# Fitting a minibinder to a DUF6879 protein

The binder covers a largely helical surface of a DUF6879 domain-containing protein from Nocardiopsaceae, where hydrophobic patches lie among charged side chains, loops and strands. Nothing here was measured; all structures and outcomes are computed predictions.

Target sequence: MSIIPPSEFAARFLSWFRTSVFRLETLDAYTADNEREPYRRFLAGLPQDLAWRRPWQRLVRDIRSSGRSIGRVHIVPDELTDYLRFELTCAYPSSVDAGEDVRILDRATADALGLPEAEDYWLFDDERSALLHYGDGGEFLGVEFVGPERVARHAAWRRAAQDAAIPLDDYLESAGLSAER

Starting binder: MYTEEELLEMLEELEERFERNQAEPVEEAEKEKSEAAYMNIAINVAQYRSERRDIMRQLREVRRAR

Predicted starting complex, target first:
């Protein structure tokens, strides 16, 4: 019901957890201005400059230096889109290098486990869950902190997803993909 | 080795710099409307918290040594 605006959510992001934050990713594409040129270069087969990744790496390192953890499971289809190939090879490796726990889970296994088809969230300390809301054009509209029943479900989903997902580097090897580092 | 007065001035300058530095990420995020763009705000907050924590640590040390 009550949506926290995107800028407020971002400004307070680090205040919602003391030990851990987890992200479930269920979408195949996210539009971001800082990815536009790196993605164009990826599609053209041109060399990558990973400077655009340094800000996210700083956030991850700050989380880790304070003794906290950040993890992510991205549920992907069997046949990867160009955008997913870009994200898996040009973005996520730098996240792992900074200390983010990034794991990949195939859609068929996710479905068998009862994980959602389309429900992205940030789960803080397994106690508070911010459900992400997007508009029809893909714009980020903000988050809804969900009630206790849904929080319990999101925590159970995190456990199932992390248990079944494989680390990014293992996924890349099995898919015949090479990381940009 | 900073004095208490220098550390308090550094803290005031940090607060002013943080407020300045947030204007651009907020403006850019409102134009782009992507989650990634909004997370640049969190990145600036992380940097600010780290710098503030270090200044406050030094202040406690200086005050204890009196």
């Amino acid at each position: 019901m009550s949506i926290i605006p995107p800028s407020e959510f971002a400004a307070r992001f680090l205040s919602w957890f003391r030990t851990s934050v987890f992200r479930l990713e269920t979408l195949d594409a996210y539009t971001a201005d800082n990815e536009r040129e790196p993605y164009r270069r990826f599609l053209a087969g041109l060399p990558q400059d990973l400077a655009w990744r340094r800000p996210w790496q700083r956030l991850v390192r700050d989380i880790r230096s304070s003794g906290r953890s950040i993890g992510r499971v991205h549920i992907v289809p069997d046949e990867l889109t160009d955008y997913l190939r870009f994200e898996l090879t040009c973005a996520y490796p730098s996240s792992v290098d900074a200390g983010e726990d990034v794991r990949i889970l195939d859609r068929a296994t996710a479905d068998a486990l009862g994980l959602p088809e389309a429900e992205d969230y940030w789960l803080f300390d397994d106690e508070r869950s911010a459900l992400l809301h997007y508009g029809d054009g893909g714009e980020f509209l903000g988050v809804e902190f969900v009630g206790p029943e849904r929080v319990a479900r999101h925590a159970a989903w995190r456990r199932a997803a992390q248990d079944a997902a494989i680390p990014l580097d293992d996924y890349l090897e099995s898919a015949g993909l090479s990381a940009e580092r | 080795m900073y004095t208490e007065e220098e550390l308090l001035e550094m803290l005031e300058e940090l607060e002013e710099r943080f407020e300045r530095n947030q204007a651009e990420p907020v403006e850019e995020a409102e134009k782009e409307k992507s989650e990634a763009a909004y997370m640049n705000i969190a990145i600036n907050v992380a940097q600010y918290r780290s710098e503030r924590r270090d200044i406050m640590r030094q202040l406690r040390e200086v005050r204890r040594a009196r």

Each variant is compared with its parent, the best design so far. Residues belong to the binder unless marked as the target's.

## The second helix

Problem: Glu35 forms a salt bridge with target Arg23, and Ala46 rests against target Asp62. Would tyrosine in place of Glu35, with glycine in place of Ala46, tighten or loosen the grip?

Solution: Tighten it, by prediction, and both swaps carry forward. Tyr35 keeps a hydrogen bond to target Trp122 and adds packing against target Leu132, while Gly46 only grazes the target. Aromatic packing or reduced crowding could be responsible.

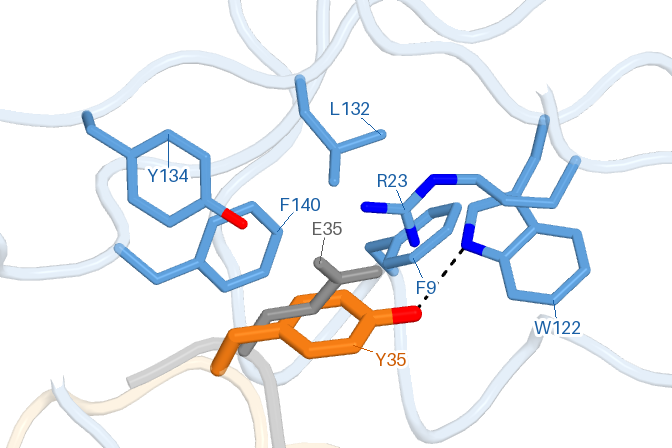
Tyrosine (orange) in place of Glu35 (gray), with target residues including Arg23, Trp122 and Leu132 (blue). Only one of the repeated predictions is pictured each time, with dashes for its possible hydrogen bonds; a bond that most other predictions lack is treated as absent in the text.

Problem: Val26 has no stable target contact, Ala36 brushes a target loop, and Gln47 hydrogen-bonds to target Arg58. Is binding diminished with isoleucine, serine and arginine in their respective places?

Solution: No; predicted binding is enhanced, and this variant becomes the parent. Arg47 lies against target Arg58 despite their like charges, and Ser34 gains a possibly helpful hydrogen bond to target Asp33. No single swap can be credited.

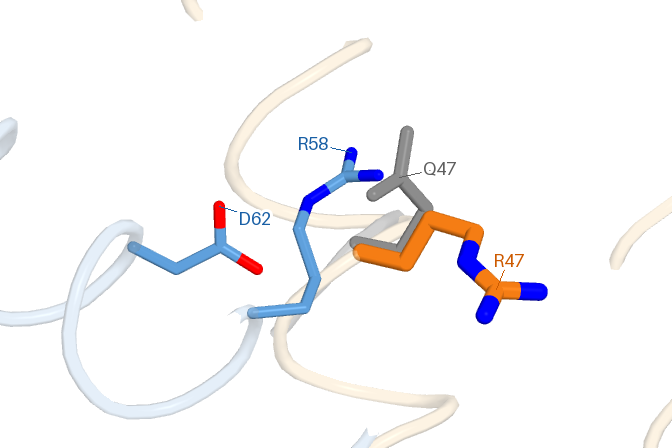
Arginine in place of Gln47, with target Arg58 and Asp62.

Problem: Arg49 leans on target Leu14, while Arg53 contacts target Ser65 and Ser66. Is histidine in place of Arg49, with lysine in place of Arg53, deleterious?

Solution: Yes, it is predicted to be deleterious. His49 has no lasting contact, and Lys53 only skims those serines. Arginine's reach and hydrogen bonding may matter here.

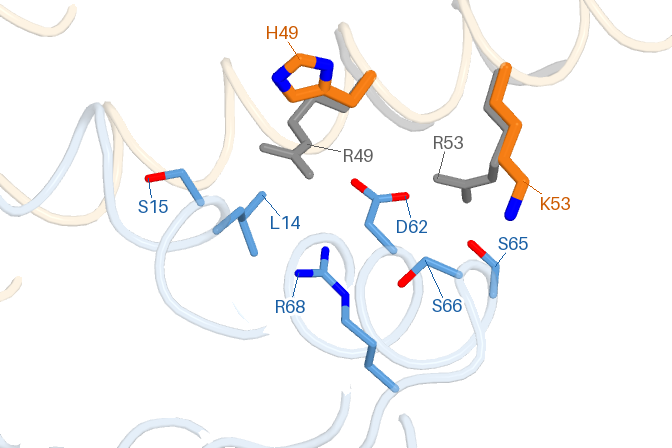
Histidine and lysine in place of Arg49 and Arg53, with target Leu14, Ser65 and Ser66.

## The loop and the helix beyond it

Problem: Glu32 pairs with target Arg36, and Arg53 hydrogen-bonds to target Ser65. Claim: asparagine in place of Glu32, with isoleucine in place of Arg53, makes a better binder. Agree or disagree?

Solution: Disagree; it is predicted to bind far worse. Neither new residue holds a contact, and Tyr35 loses its bond to target Trp122. Removing polar anchors at both ends may unsettle the interface.

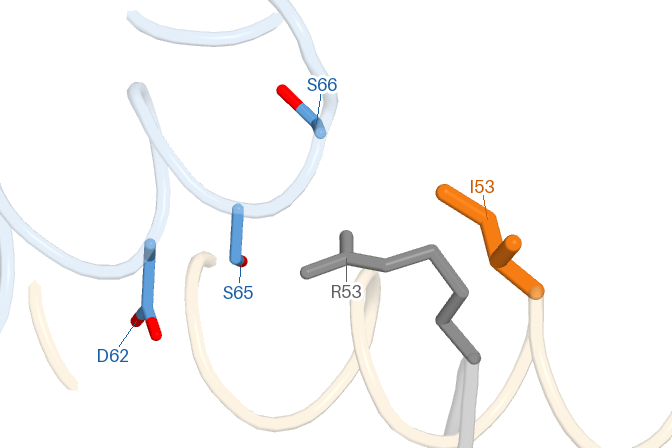
Isoleucine in place of Arg53, with target Asp62, Ser65 and Ser66.

Problem: Lys33 bonds backbone to backbone with target Phe140, Ile41 covers target Ser7, Ala10 and Ala11, and Val45 grazes target Leu14. With histidine, valine and serine in their respective places, how well does the variant bind?

Solution: Far less well, the model predicts. His33 retains the backbone bond, but Val41 reaches only target Ala10, and Ser45 makes only faint contact. Reduced hydrophobic coverage is a plausible cause.

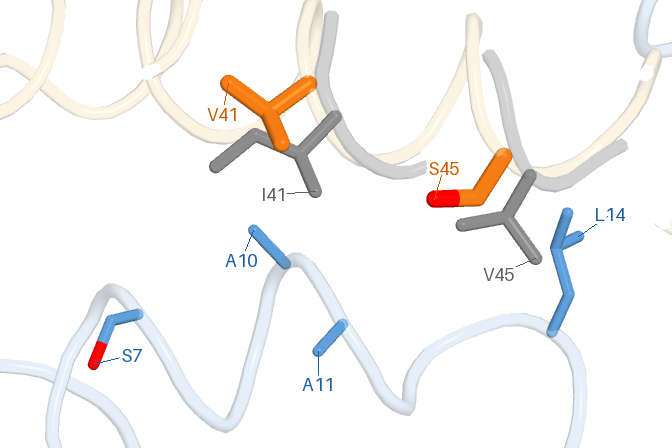
Valine and serine in place of Ile41 and Val45, with target Ser7, Ala10, Ala11 and Leu14.

Problem: Tyr35 nestles against target Leu132, Tyr134 and Phe140, and Ile43 against target Pro55 and Leu59. Does glutamate in place of Tyr35, with aspartate in place of Ile43, gain or lose affinity?

Solution: It loses predicted affinity, although Glu35 and Asp43 form salt bridges with target Arg23 and Arg58, respectively. Contact with target Leu59 disappears, suggesting that a carboxylate suits this hydrophobic patch poorly.

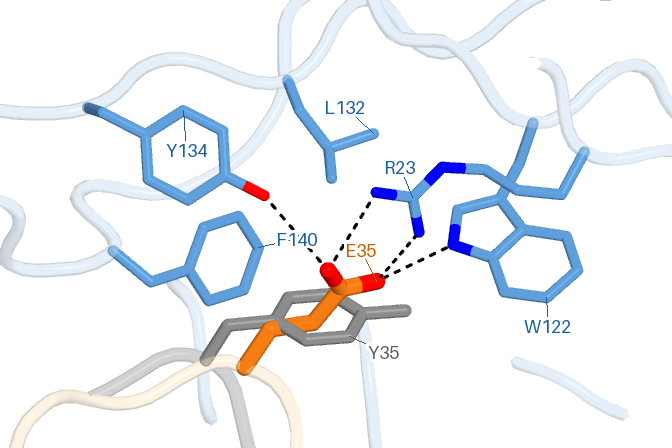
Glutamate in place of Tyr35, with target Arg23, Trp122 and Tyr134.

Problem: Ser36 lightly touches target Ala32, Asp33 and Asn34, and Gly46 skims target Leu14 and Asp62. Would glutamate in place of Ser36, with serine in place of Gly46, tighten or loosen the grip?

Solution: Loosen it, in the model. Ser46 gains a hydrogen bond to target Asp62, but Glu36 approaches target Glu35. Charge repulsion, or crowding at binder position 46, may outweigh the gain.

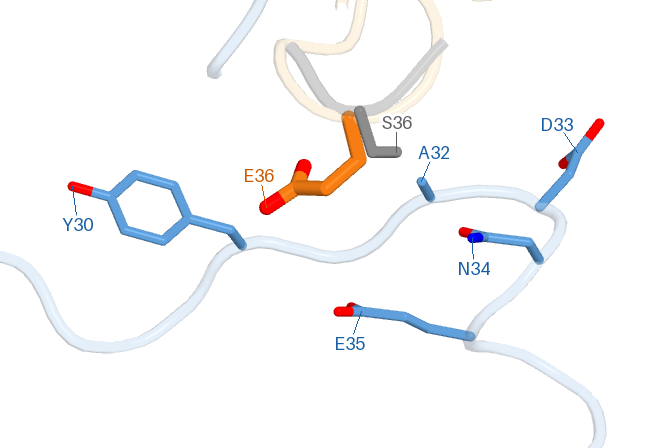
Glutamate in place of Ser36, with target Ala32, Asp33 and Glu35.

## The rim and the first helix

Problem: Glu30 brushes target Ser7, and Arg49 lies against target Leu14, near target Arg68. Is binding diminished with phenylalanine in place of Glu30 and aspartate in place of Arg49?

Solution: Yes, predicted binding is greatly diminished. The model cannot place this variant reliably, so contacts offer no explanation.

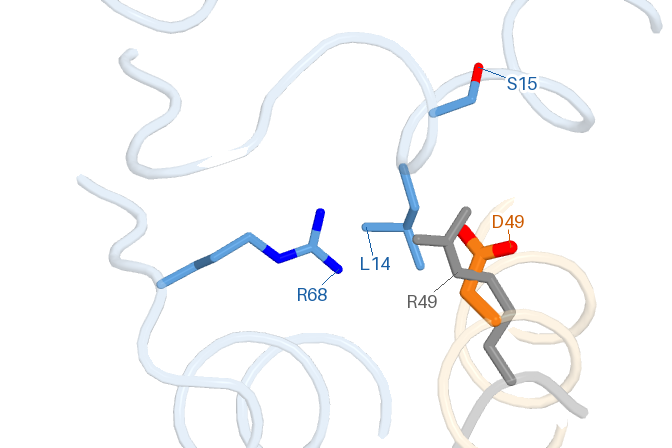
Aspartate in place of Arg49, with target Leu14, Ser15 and Arg68.

Problem: Ser34 hydrogen-bonds to target Asp33, and Arg53 to target Ser65. Is lysine in place of Ser34, with tryptophan in place of Arg53, deleterious?

Solution: Yes, severely so in the prediction. No trustworthy complex emerges, though losing those hydrogen bonds could contribute.

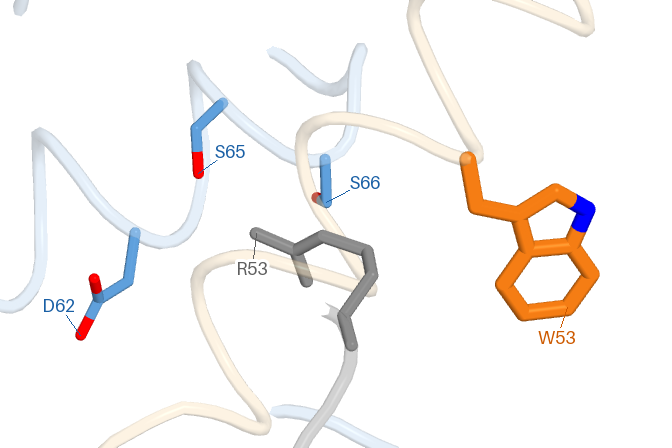
Tryptophan in place of Arg53, laid onto the parent's pose, with target Asp62, Ser65 and Ser66.

Problem: Asn21 and Pro25, in the first helix, make no lasting target contact. Claim: threonine in place of Asn21, with valine in place of Pro25, makes a better binder. Agree or disagree?

Solution: Agree, it is predicted to bind better, and both swaps are kept. Neither residue engages the target, although Ser34 gains packing against target Asp33. The benefit may be indirect, perhaps through a steadier helix.

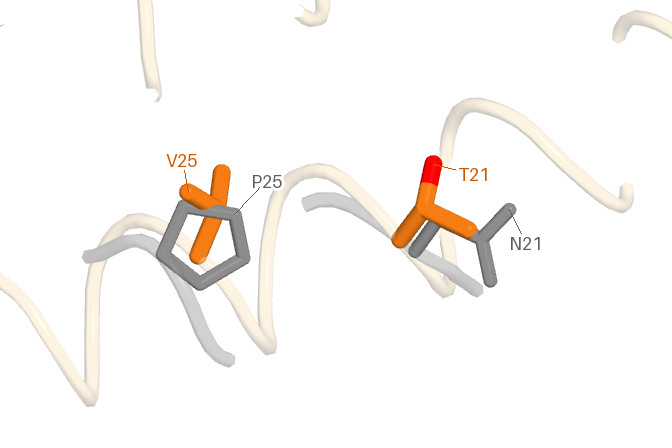
Threonine and valine in place of Asn21 and Pro25, with no target residue close enough to draw.

## The central face and its flanks

Problem: Tyr38 rests on target Pro6, Ser7 and Phe140, Ile41 spans target Ser7, Ala10 and Ala11, and Val45 grazes target Ala11 and Leu14. With methionine, valine and leucine in their respective places, how well does the variant bind?

Solution: Far less well, by prediction, and its placement is uncertain. Both variants containing Val41 fare badly, which implicates that swap without isolating it.

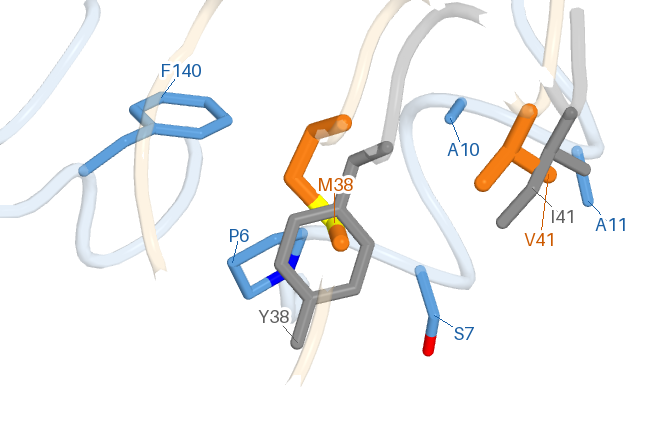
Methionine and valine in place of Tyr38 and Ile41, with target Pro6, Ala10 and Phe140.

Problem: Lys33, Tyr35 and Tyr38 all contact target Phe140. With asparagine, leucine and serine in their respective places, does the variant gain or lose affinity?

Solution: It loses modelled affinity. All three still meet target Phe140, but Leu35 misses target Trp122, Leu132 and Tyr134, and Ser38 misses target Ser7. The smaller side chains probably fill this surface less well.

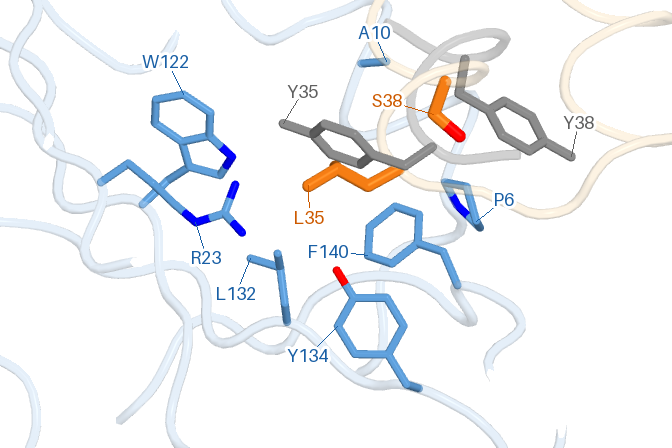
Leucine and serine in place of Tyr35 and Tyr38, with target Pro6, Trp122 and Phe140.

Problem: Tyr38 covers target Pro6, Ser7 and Phe140, while Ala42 fits against target Ala10 and Phe13. Would aspartate in place of Tyr38, with tyrosine in place of Ala42, tighten or loosen the grip?

Solution: Loosen it greatly, according to the model, which finds no dependable arrangement. Lost ring packing at binder position 38 or excess bulk at 42 might be why.

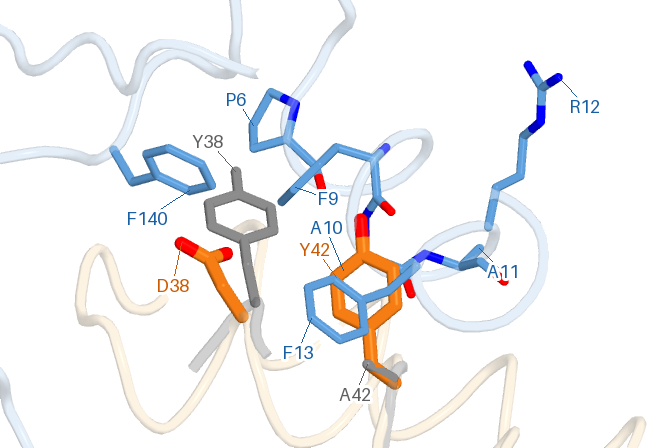
Aspartate and tyrosine in place of Tyr38 and Ala42, laid onto the parent's pose, with target Pro6, Ala10 and Phe13.

Problem: Arg49 contacts target Leu14 and Ser15, whereas Val62 and Ala65 have no regular target partner. Is binding diminished with glutamine, isoleucine and glycine in their respective places?

Solution: No, predicted binding is essentially undiminished, and the parent stays. Gln49 merely brushes target Leu14, so arginine appears dispensable here.

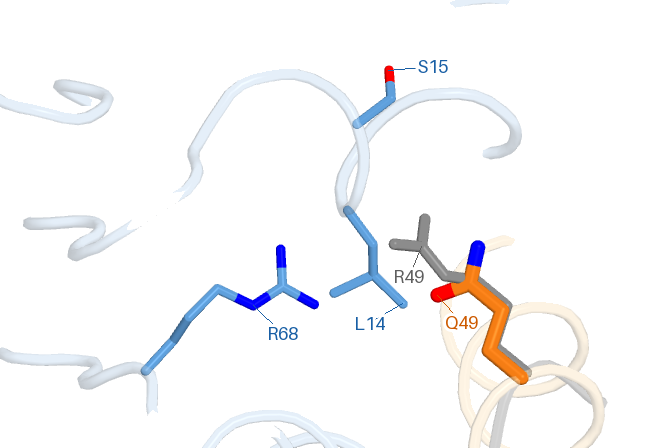
Glutamine in place of Arg49, with target Leu14, Ser15 and Arg68.

Problem: Tyr35 hydrogen-bonds to target Trp122, and Arg47 lies against target Arg58. Is glutamate in place of Tyr35, with glutamine in place of Arg47, deleterious?

Solution: No, it is predicted to be about neutral, and the parent stays. Glu35 pairs with target Arg23, and Gln47 hydrogen-bonds to target Arg58. These contacts may compensate, pointing to Asp43 as the likelier liability in the earlier Glu35 variant.

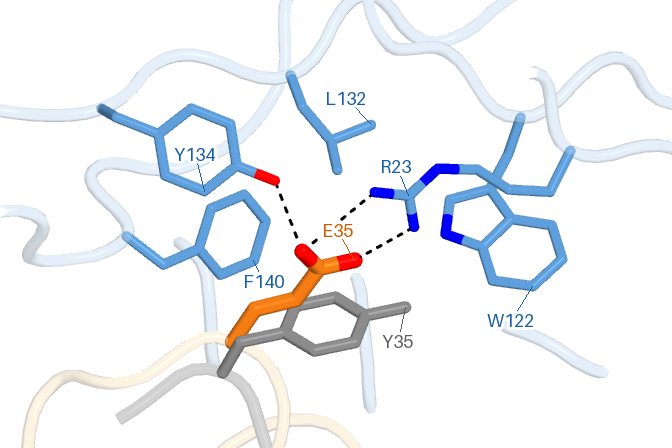
Glutamate in place of Tyr35, with target Arg23, Leu132 and Tyr134.

## The whole interface

The best design is predicted to bind far better than the start. It carries Thr21, Val25, Ile26, Tyr35, Ser36, Gly46 and Arg47.

Final binder: MYTEEELLEMLEELEERFERTQAEVIEEAEKEKSYSAYMNIAINVGRYRSERRDIMRQLREVRRAR

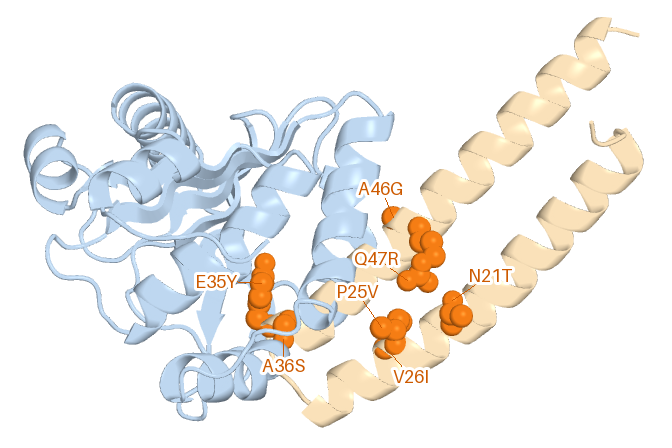
The final complex, with the target pale blue, the binder pale orange and changed side chains as orange spheres.

The predictions favor a second helix that lays Tyr38, Ile41 and a small Ala42 against the target's N-terminal helix, with hydrophobic Ile43 on target Pro55 and Leu59. Binder position 35 accepts tyrosine or glutamate, and glycine appears to suit 46. At the edges, they favor Ser34 bonding to target Asp33 and Arg53 reaching target Ser65; away from the interface, they favor Thr21 with Val25.

Because the swaps came in groups, each preference is an inference. The predictions argue against shrinking binder residues 38 or 41, enlarging 42, replacing Arg53, or putting acidic side chains at 36, 43 or 49.